The target was a RidA family protein from Undibacterium arcticum.

Target sequence: MNIQFVPPPEGVKRRQSDLVLTGPLAFASGIIGADMTNDAAPLAESVEAQARQILNNLDRLLSPHNLARGDVVAVHLWLKDFQRFHDRLERVWPEFFPLESLPTRQTVGVLALPRGALISMDFVIARGR

Starting binder sequence: SELAKLLTPEELKKVEIQAAQEAEGIVVDIKEVRDGKVTPEQAAEIIAKLLKNFGITEEDVKTMSPEELRKIIQAKFLERFIKQELAKR

Folding the sequences together gives this model.
Amino acid sequence: MNIQFVPPPEGVKRRQSDLVLTGPLAFASGIIGADMTNDAAPLAESVEAQARQILNNLDRLLSPHNLARGDVVAVHLWLKDFQRFHDRLERVWPEFFPLESLPTRQTVGVLALPRGALISMDFVIARGR
Amino acid sequence: SELAKLLTPEELKKVEIQAAQEAEGIVVDIKEVRDGKVTPEQAAEIIAKLLKNFGITEEDVKTMSPEELRKIIQAKFLERFIKQELAKR
Repeated sequence: MNIQFVPPPEGVKRRQSDLVLTGPLAFASGIIGADMTNDAAPLAESVEAQARQILNNLDRLLSPHNLARGDVVAVHLWLKDFQRFHDRLERVWPEFFPLESLPTRQTVGVLALPRGALISMDFVIARGR
Repeated sequence: SELAKLLTPEELKKVEIQAAQEAEGIVVDIKEVRDGKVTPEQAAEIIAKLLKNFGITEEDVKTMSPEELRKIIQAKFLERFIKQELAKR
């Protein structure tokens, strides 16, 4: 069996795996800009701060498995108020990934996200590099 | 703040950086309202949050410079993050 389902931390009531590792790939989905180790943590207030928190959440999910941002191969971004926030996201995006291993990216506008989030991200991560 | 003196230099630098980063996005929200780059509904939501979270009124948004507003916002985040850092003890 090459599939590992990583549950949320104890005491967190998300009804999903936070990370799934399967052979050469791992998946994390629907990460929003609140500290995901604590159900009571508030969303960060700006789209920029939410994006940074999403990537901090990803770091926490990946590090126990010897994975890092340089292993991310695809990112899907779900952006509320696309016309307002797209350029602001573009301005901070260079902070997030090594230049020599930029993931593929798709950004789309949505009407709403869980908890009123401004942005949500999904990640595909390569293992065994 | 007197509470800042309870942090190590490294802890204080961390929370100062965090506060500056958080303030950056809020200042952009304010500029968008002032520049008319948001709908009236979006502007009302931003203004309501500014008042609730920072005590910044609609009049303040109209009359104060972005740098003055940044200082208020950054100070509020810094105070919050210092308290959060101390609560970890």

The effect of each substitution was inferred from predictions, so all structures and outcomes here were computed rather than measured.

## Candidate 1: E24D

E24D, in the binder's second helix, was predicted to be harmless but no improvement, so the starting design remained the baseline. Glu24 had only grazed target Arg52, and the shorter aspartate made no consistent contact. Apparently there was little to lose.

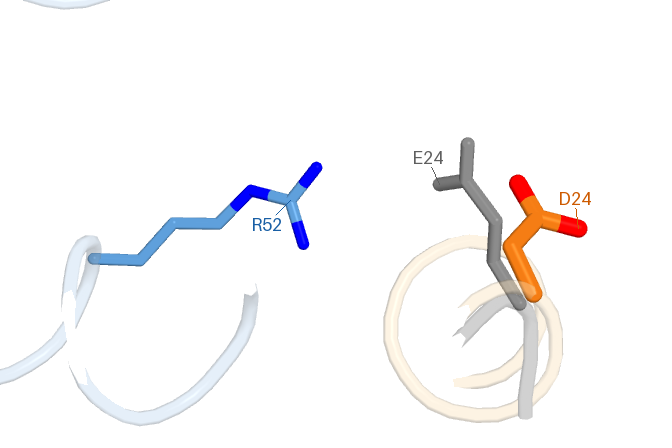
E24D beside target Arg52, with the old side chain in gray, the new one in orange and the target in blue. Dashes in these pictures mark polar contacts in a single prediction; the discussion ignores those that don't recur across predictions.

## Candidate 2: E22W and F54D

Together, E22W in helix 2 and F54D in helix 3 were predicted to be damaging, and neither was kept. Trp22 rested against target Ala44 and Ala49, which Glu22 had only brushed. Asp54, however, put a negative charge near target Glu45, and binder Arg80 lost its salt bridge to that residue. This disturbance may have outweighed the added packing.

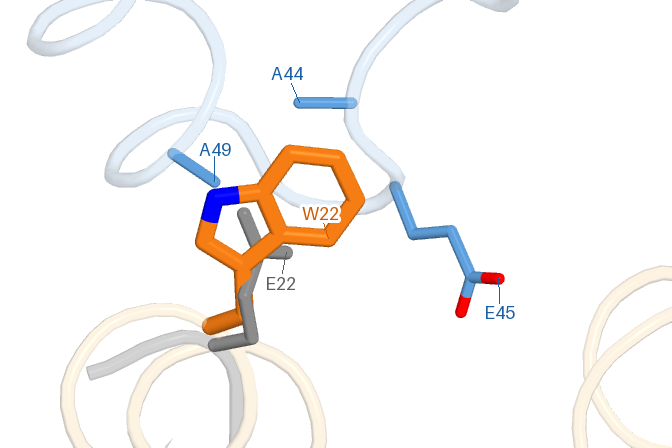
E22W with target Ala44, Glu45 and Ala49.

## Candidate 3: E32D and V38P

Pairing E32D in helix 2 with the loop substitution V38P was predicted to be very harmful. Glu32 had formed salt bridges with target Arg84 and Arg88, whereas the shorter Asp32 reached only Arg88. Pro38 also gave up the valine's packing against Arg84. Both substitutions thus withdrew from the same arginine, a plausible cause, and both were discarded.

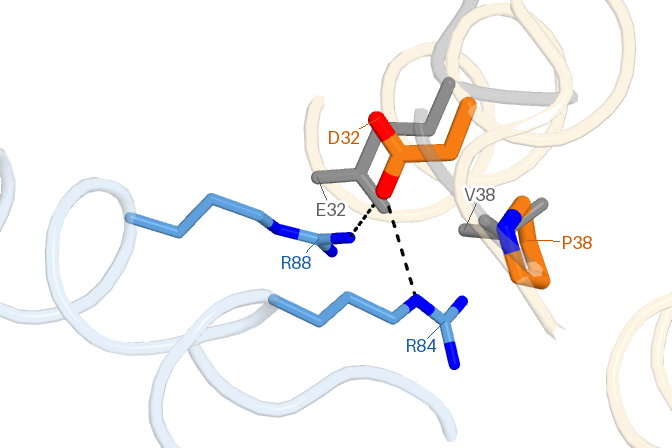
E32D and V38P with target Arg84 and Arg88.

## Candidate 4: E32W and N53K

The candidate carrying E32W and, in helix 3, N53K was dropped, as the pair was predicted to be severely damaging. It could not be placed reliably on the target, leaving its contacts unknown. Tryptophan lacked the charge behind Glu32's two salt bridges, and lysine replaced an asparagine that had hydrogen-bonded to target Glu45. Either could have been responsible.

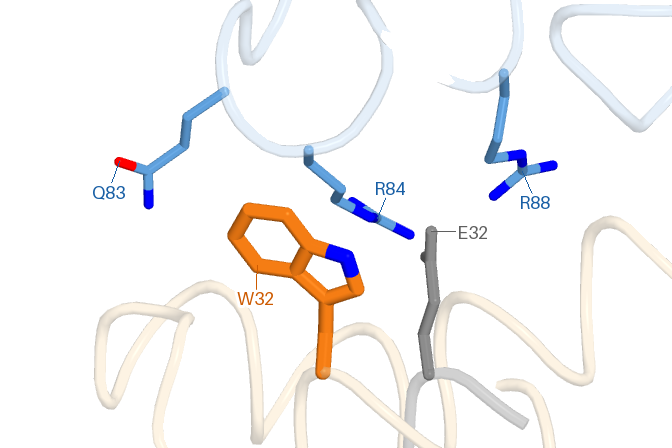
E32W near target Gln83, Arg84 and Arg88.

## Candidate 5: D29E and N53F

D29E with N53F was predicted to be highly damaging, and the baseline stood. No dependable binding arrangement emerged. From helix 2, Asp29 had bridged target Arg84 and Arg88, and glutamate kept that charge but extended it by one carbon. Phenylalanine could not supply Asn53's hydrogen bond to target Glu45. The effects of extra length and lost polarity could not be separated.

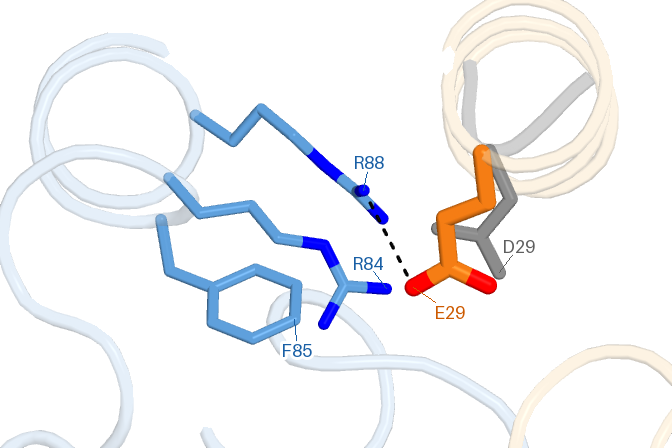
D29E with target Arg84, Phe85 and Arg88.

## Candidate 6: Q42H and F77Y

Q42H in helix 3 and F77Y in helix 5 were jointly predicted to be harmful and were set aside. His42 skimmed target Asp81 and Arg84, much as the glutamine had. Tyr77 preserved the ring's packing against target Glu45 and added a hydrogen bond to it. These contacts did not explain the decline.

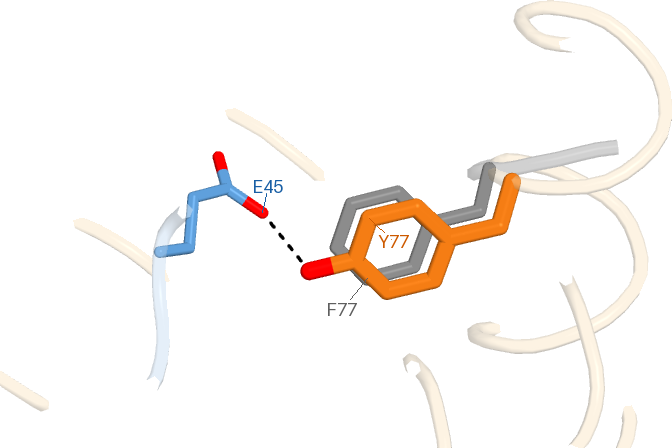
F77Y beside target Glu45.

## Candidate 7: E32D and R80E

Combining E32D with R80E in helix 5 was predicted to be very damaging, and the pair was rejected. The binder's placement became uncertain. Its Arg80 had formed a salt bridge with target Glu45, so reversing the charge probably turned attraction into repulsion. Shortening Glu32 may also have cost a bridge to target Arg84, as in candidate 3.

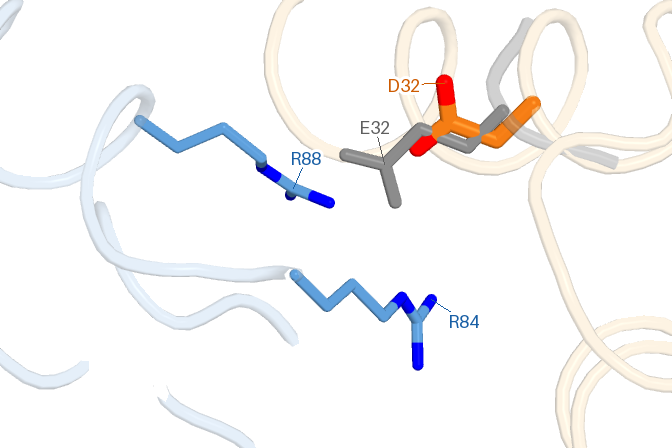
E32D with target Arg84 and Arg88.

## Candidate 8: E32W and R80E

E32W alongside R80E was predicted to be severely harmful, leaving the baseline unchanged. There was no trustworthy model of the complex to inspect. The substitutions removed complementary charges from two parts of the binder at once: an acid facing target Arg84 and Arg88, and a base facing target Glu45.

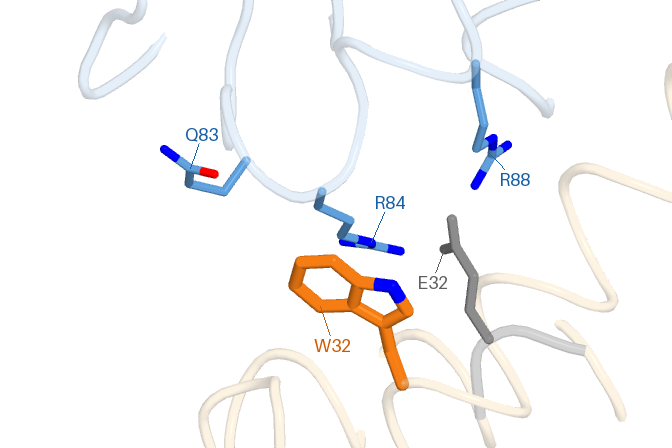
E32W with target Gln83, Arg84 and Arg88.

## Candidate 9: G25S and D29Y

Two helix 2 substitutions, G25S and D29Y, were predicted to be very harmful in combination and went no further. The binder found no clear position on the target. Gly25 had made a backbone hydrogen bond to target Arg88, which serine could in principle retain. Losing Asp29's salt bridges to a bulky, neutral tyrosine seemed the likelier cause, though neither substitution was tested alone.

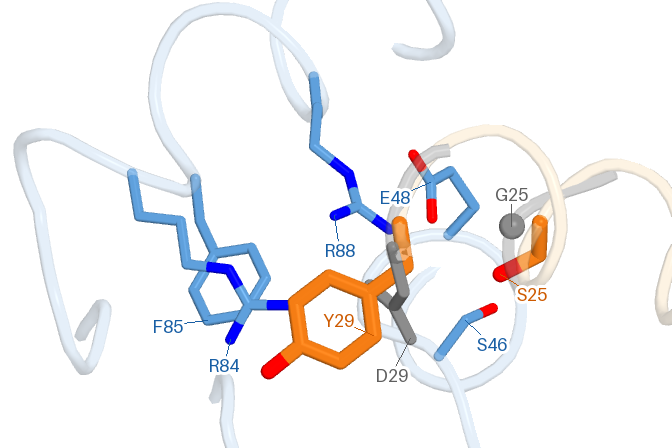
D29Y and G25S laid onto the baseline's pose, with target Ser46, Glu48, Arg84, Phe85 and Arg88.

## Candidate 10: E22D

On its own, E22D was predicted to be advantageous, and it became part of the baseline. Glu22 had lightly touched target Ala44, Glu45 and Ala49, while Asp22 made similarly faint contact with Ser46 and Ala49. The shorter side chain may have held its negative charge farther from target Glu45, but it formed no new bond that would clearly explain the gain.

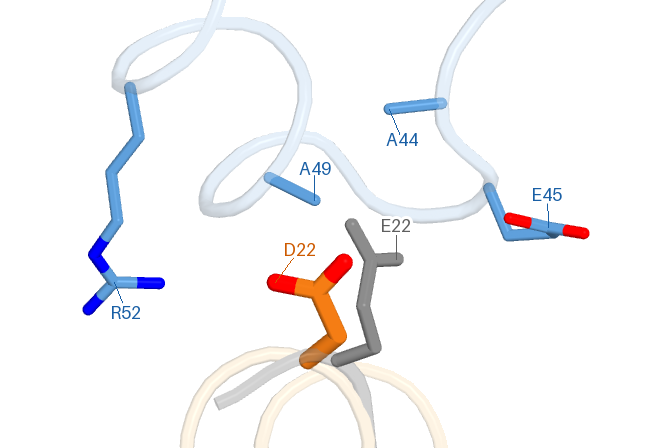
E22D among target Ala44, Glu45, Ala49 and Arg52.

## Candidate 11: D22N and E32Y

Against the new baseline, D22N plus E32Y was predicted to be highly damaging and was not adopted. The complex could not be modelled with confidence. Both substitutions removed a negative charge, but Asp22 had barely met the target, whereas Glu32 had bridged target Arg84 and Arg88 and packed against the latter. That made position 32 the stronger suspect.

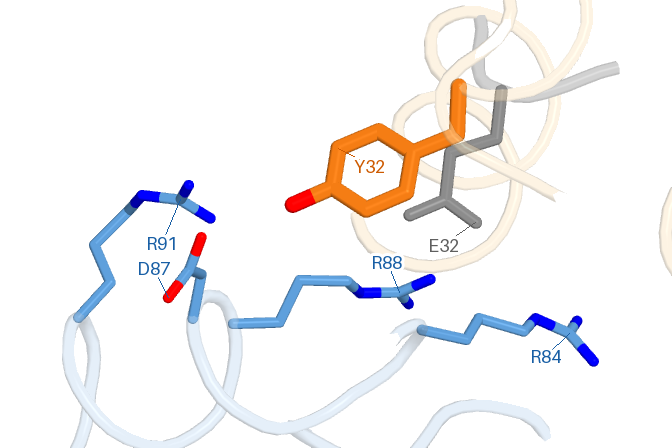
E32Y with target Arg84, Asp87, Arg88 and Arg91.

## Candidate 12: G25V

The single substitution G25V was predicted to be severely damaging, so glycine stayed. Without a reliable placement, the fate of its backbone hydrogen bond to target Arg88 was unknown. Valine's branch next to the backbone, generally unfavorable in a helix, may have suited this close approach to the target poorly.

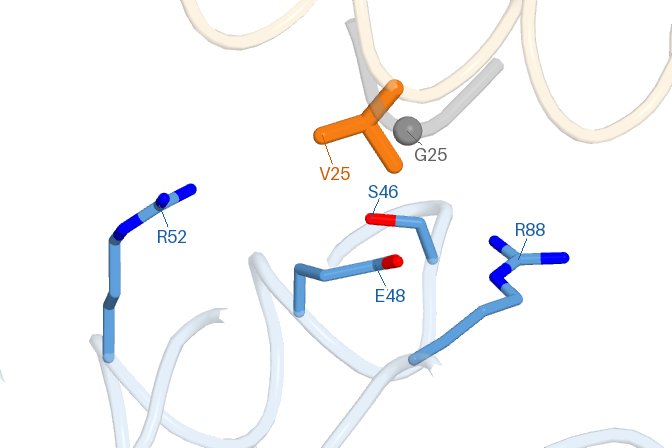
G25V with target Ser46, Glu48, Arg52 and Arg88.

## Candidate 13: E32K

Reversing one charge with E32K was predicted to be very harmful, and the candidate was abandoned. No convincing complex resulted. In the baseline's orientation, lysine would have faced target Arg84 and Arg88, presumably replacing two salt bridges with repulsion. This candidate isolated position 32 and showed that it was sensitive in its own right.

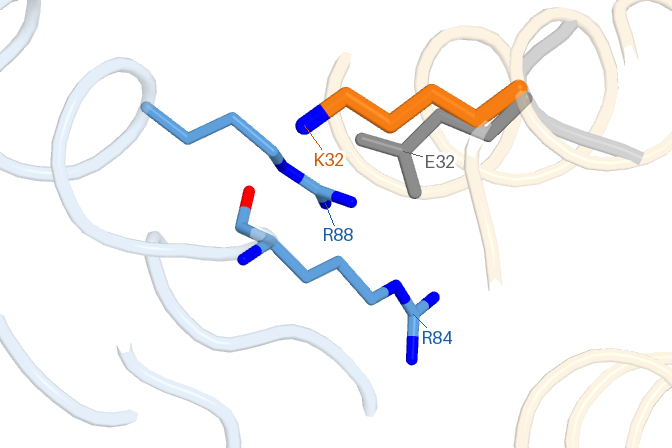
E32K laid onto the baseline's pose, beside target Arg84 and Arg88.

## Candidate 14: R80M

R80M was predicted to be strongly damaging and was not carried forward. The neutral methionine lost Arg80's salt bridge to target Glu45 and made no lasting contact of its own. Binder Asn53 regained a hydrogen bond to that glutamate, but this apparently could not make up for the missing positive charge.

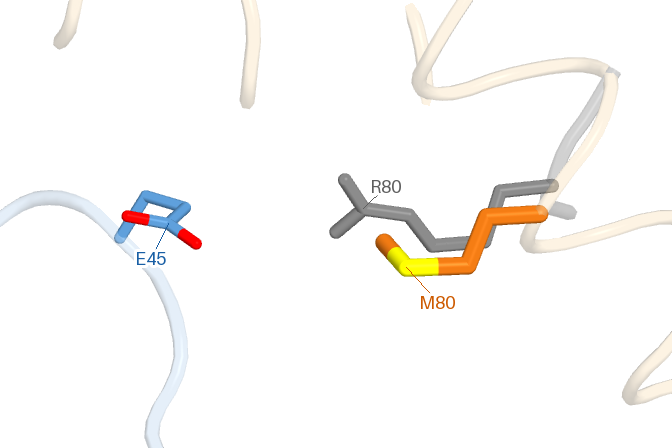
R80M beside target Glu45.

## Candidate 15: G25F and I46V

G25F, together with I46V in helix 3, was predicted to be helpful, and both entered the baseline. Phe25 kept the backbone hydrogen bond to target Arg88 and added packing against Ser46, Glu48 and Val92. Val46 only grazed target Arg84, where isoleucine had packed. Elsewhere, target Arg52 traded packing with binder Gln21 for packing with Gln18 and a salt bridge with Asp22, while the binder's own Glu45 came near the like-charged target Asp81.

The ring's new contacts offered a likely explanation, although G25F was not tested alone. The result also suggested that valine's problem at position 25 had been shape more than size.

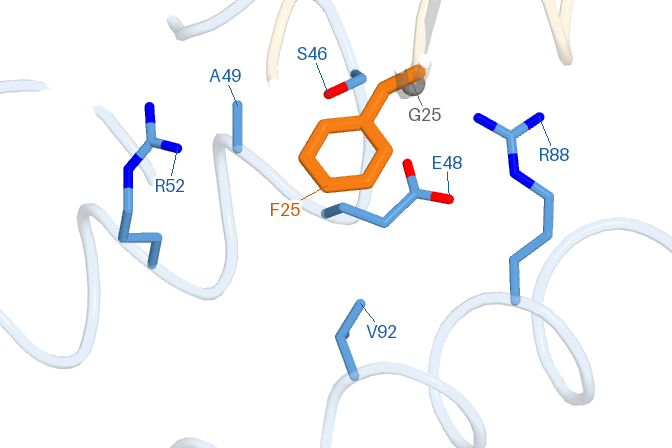
G25F with target Ser46, Glu48, Ala49, Arg52, Arg88 and Val92.

## Candidate 16: K49M and I73V

The pairing of K49M in helix 3 and I73V in helix 5 was predicted to be advantageous and gave the next baseline. Lys49 had packed against target Glu45 and hydrogen-bonded to its backbone, and methionine retained only the packing. Neither residue at position 73 had a consistent target contact, and Phe25 lost its packing against target Ser46. The contacts did not account for the improvement.

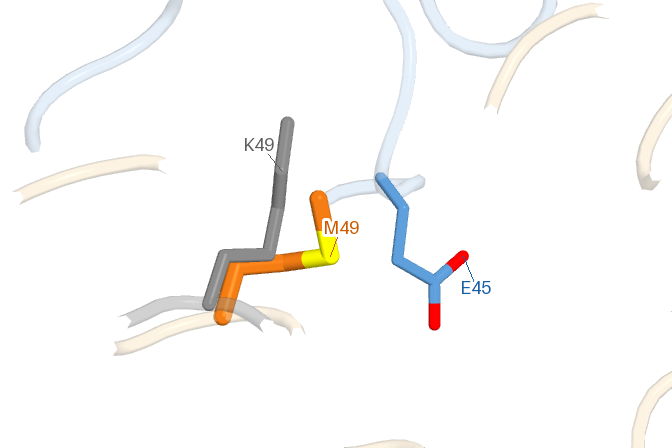
K49M beside target Glu45.

## Candidate 17: F25L and E45M

Introduced together, F25L and the helix 3 substitution E45M were predicted to be severely harmful, so neither was retained. The binding geometry was left unresolved. Leucine removed the ring that had lain against target Glu48 and Val92. Methionine eliminated the like-charge pairing between binder Glu45 and target Asp81, but also the charge needed for a salt bridge to target Lys80. Either loss could have mattered.

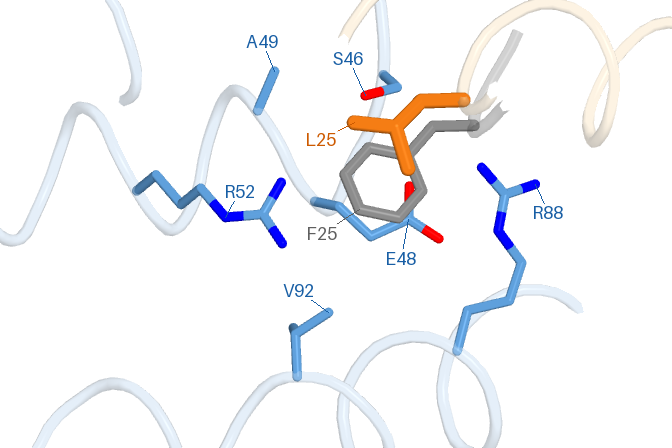
F25L with target Ser46, Glu48, Ala49, Arg52, Arg88 and Val92.

## Candidate 18: D22N and F25L

D22N with F25L was predicted to be very damaging, and the baseline held. Asn22 lost the salt bridge to target Arg52 and merely brushed Ala49. Leu25 still packed against target Glu48 but no longer against Val92. Binder Gln18 also lost its packing with target Arg52, and Gln42 its hydrogen bond to target Asp81, suggesting that the two substitutions unsettled the interface beyond their own sites.

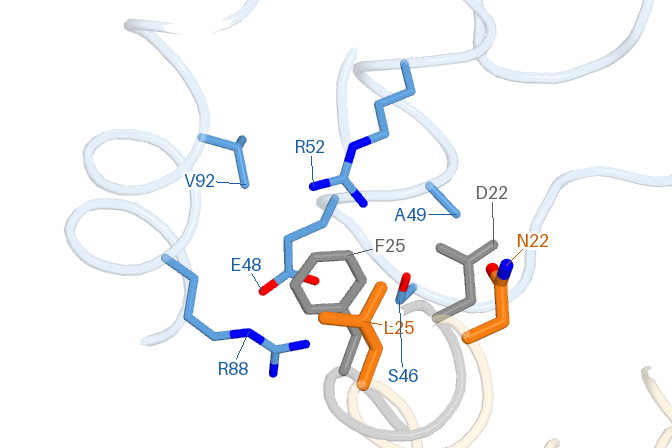
F25L and D22N with target Ser46, Glu48, Ala49, Arg52, Arg88 and Val92.

## The resulting design and what the target favored

Candidate 16 was the best overall, and its accumulated substitutions, E22D, G25F, I46V, K49M and I73V, were together predicted to be highly advantageous relative to the start.

Final binder sequence: SELAKLLTPEELKKVEIQAAQDAEFIVVDIKEVRDGKVTPEQAAEVIAMLLKNFGITEEDVKTMSPEELRKIVQAKFLERFIKQELAKR

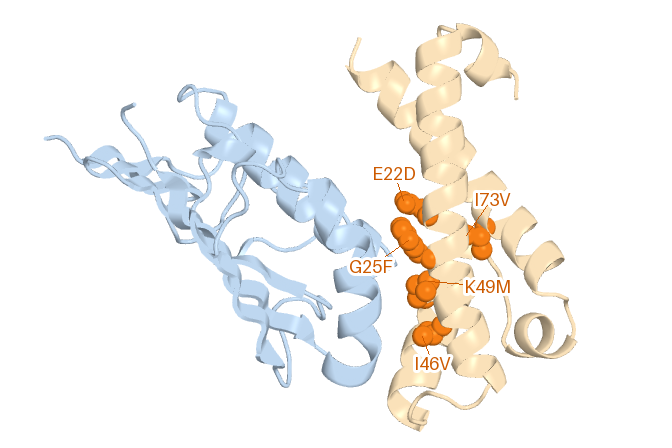
The whole final complex, with the target in pale blue, the binder in pale orange and side chains that differ from the start as orange spheres.

The predictions favored a binder that matched two oppositely charged sites on the target. Target Arg84 and Arg88 were met by the binder acids Asp29 and Glu32, each bridging both arginines, with Val28 and Val38 packing alongside. Target Glu45 was met by the positive charge of binder Arg80, a hydrogen bond from Asn53, and packing from Met49, Phe54 and Phe77. The evidence was firmest for Glu32 and Arg80, where single substitutions were predicted to be very harmful.

The favored design also placed an aromatic ring at position 25, against target Glu48 and Val92, and a short acid at position 22, within reach of target Arg52. Binder Gln42 and Glu45 added polar contacts with target Asp81 and Lys80, respectively, though their separate value was not established.

The predictions argued against reversing the charge at binder position 32, removing it at 80, or putting valine at 25. With less certainty, since these came only in pairs, they also disfavored shortening or neutralizing Glu32, replacing Asp29 or Asn53, using leucine at 25, and placing an acid at 54 or 80 beside target Glu45.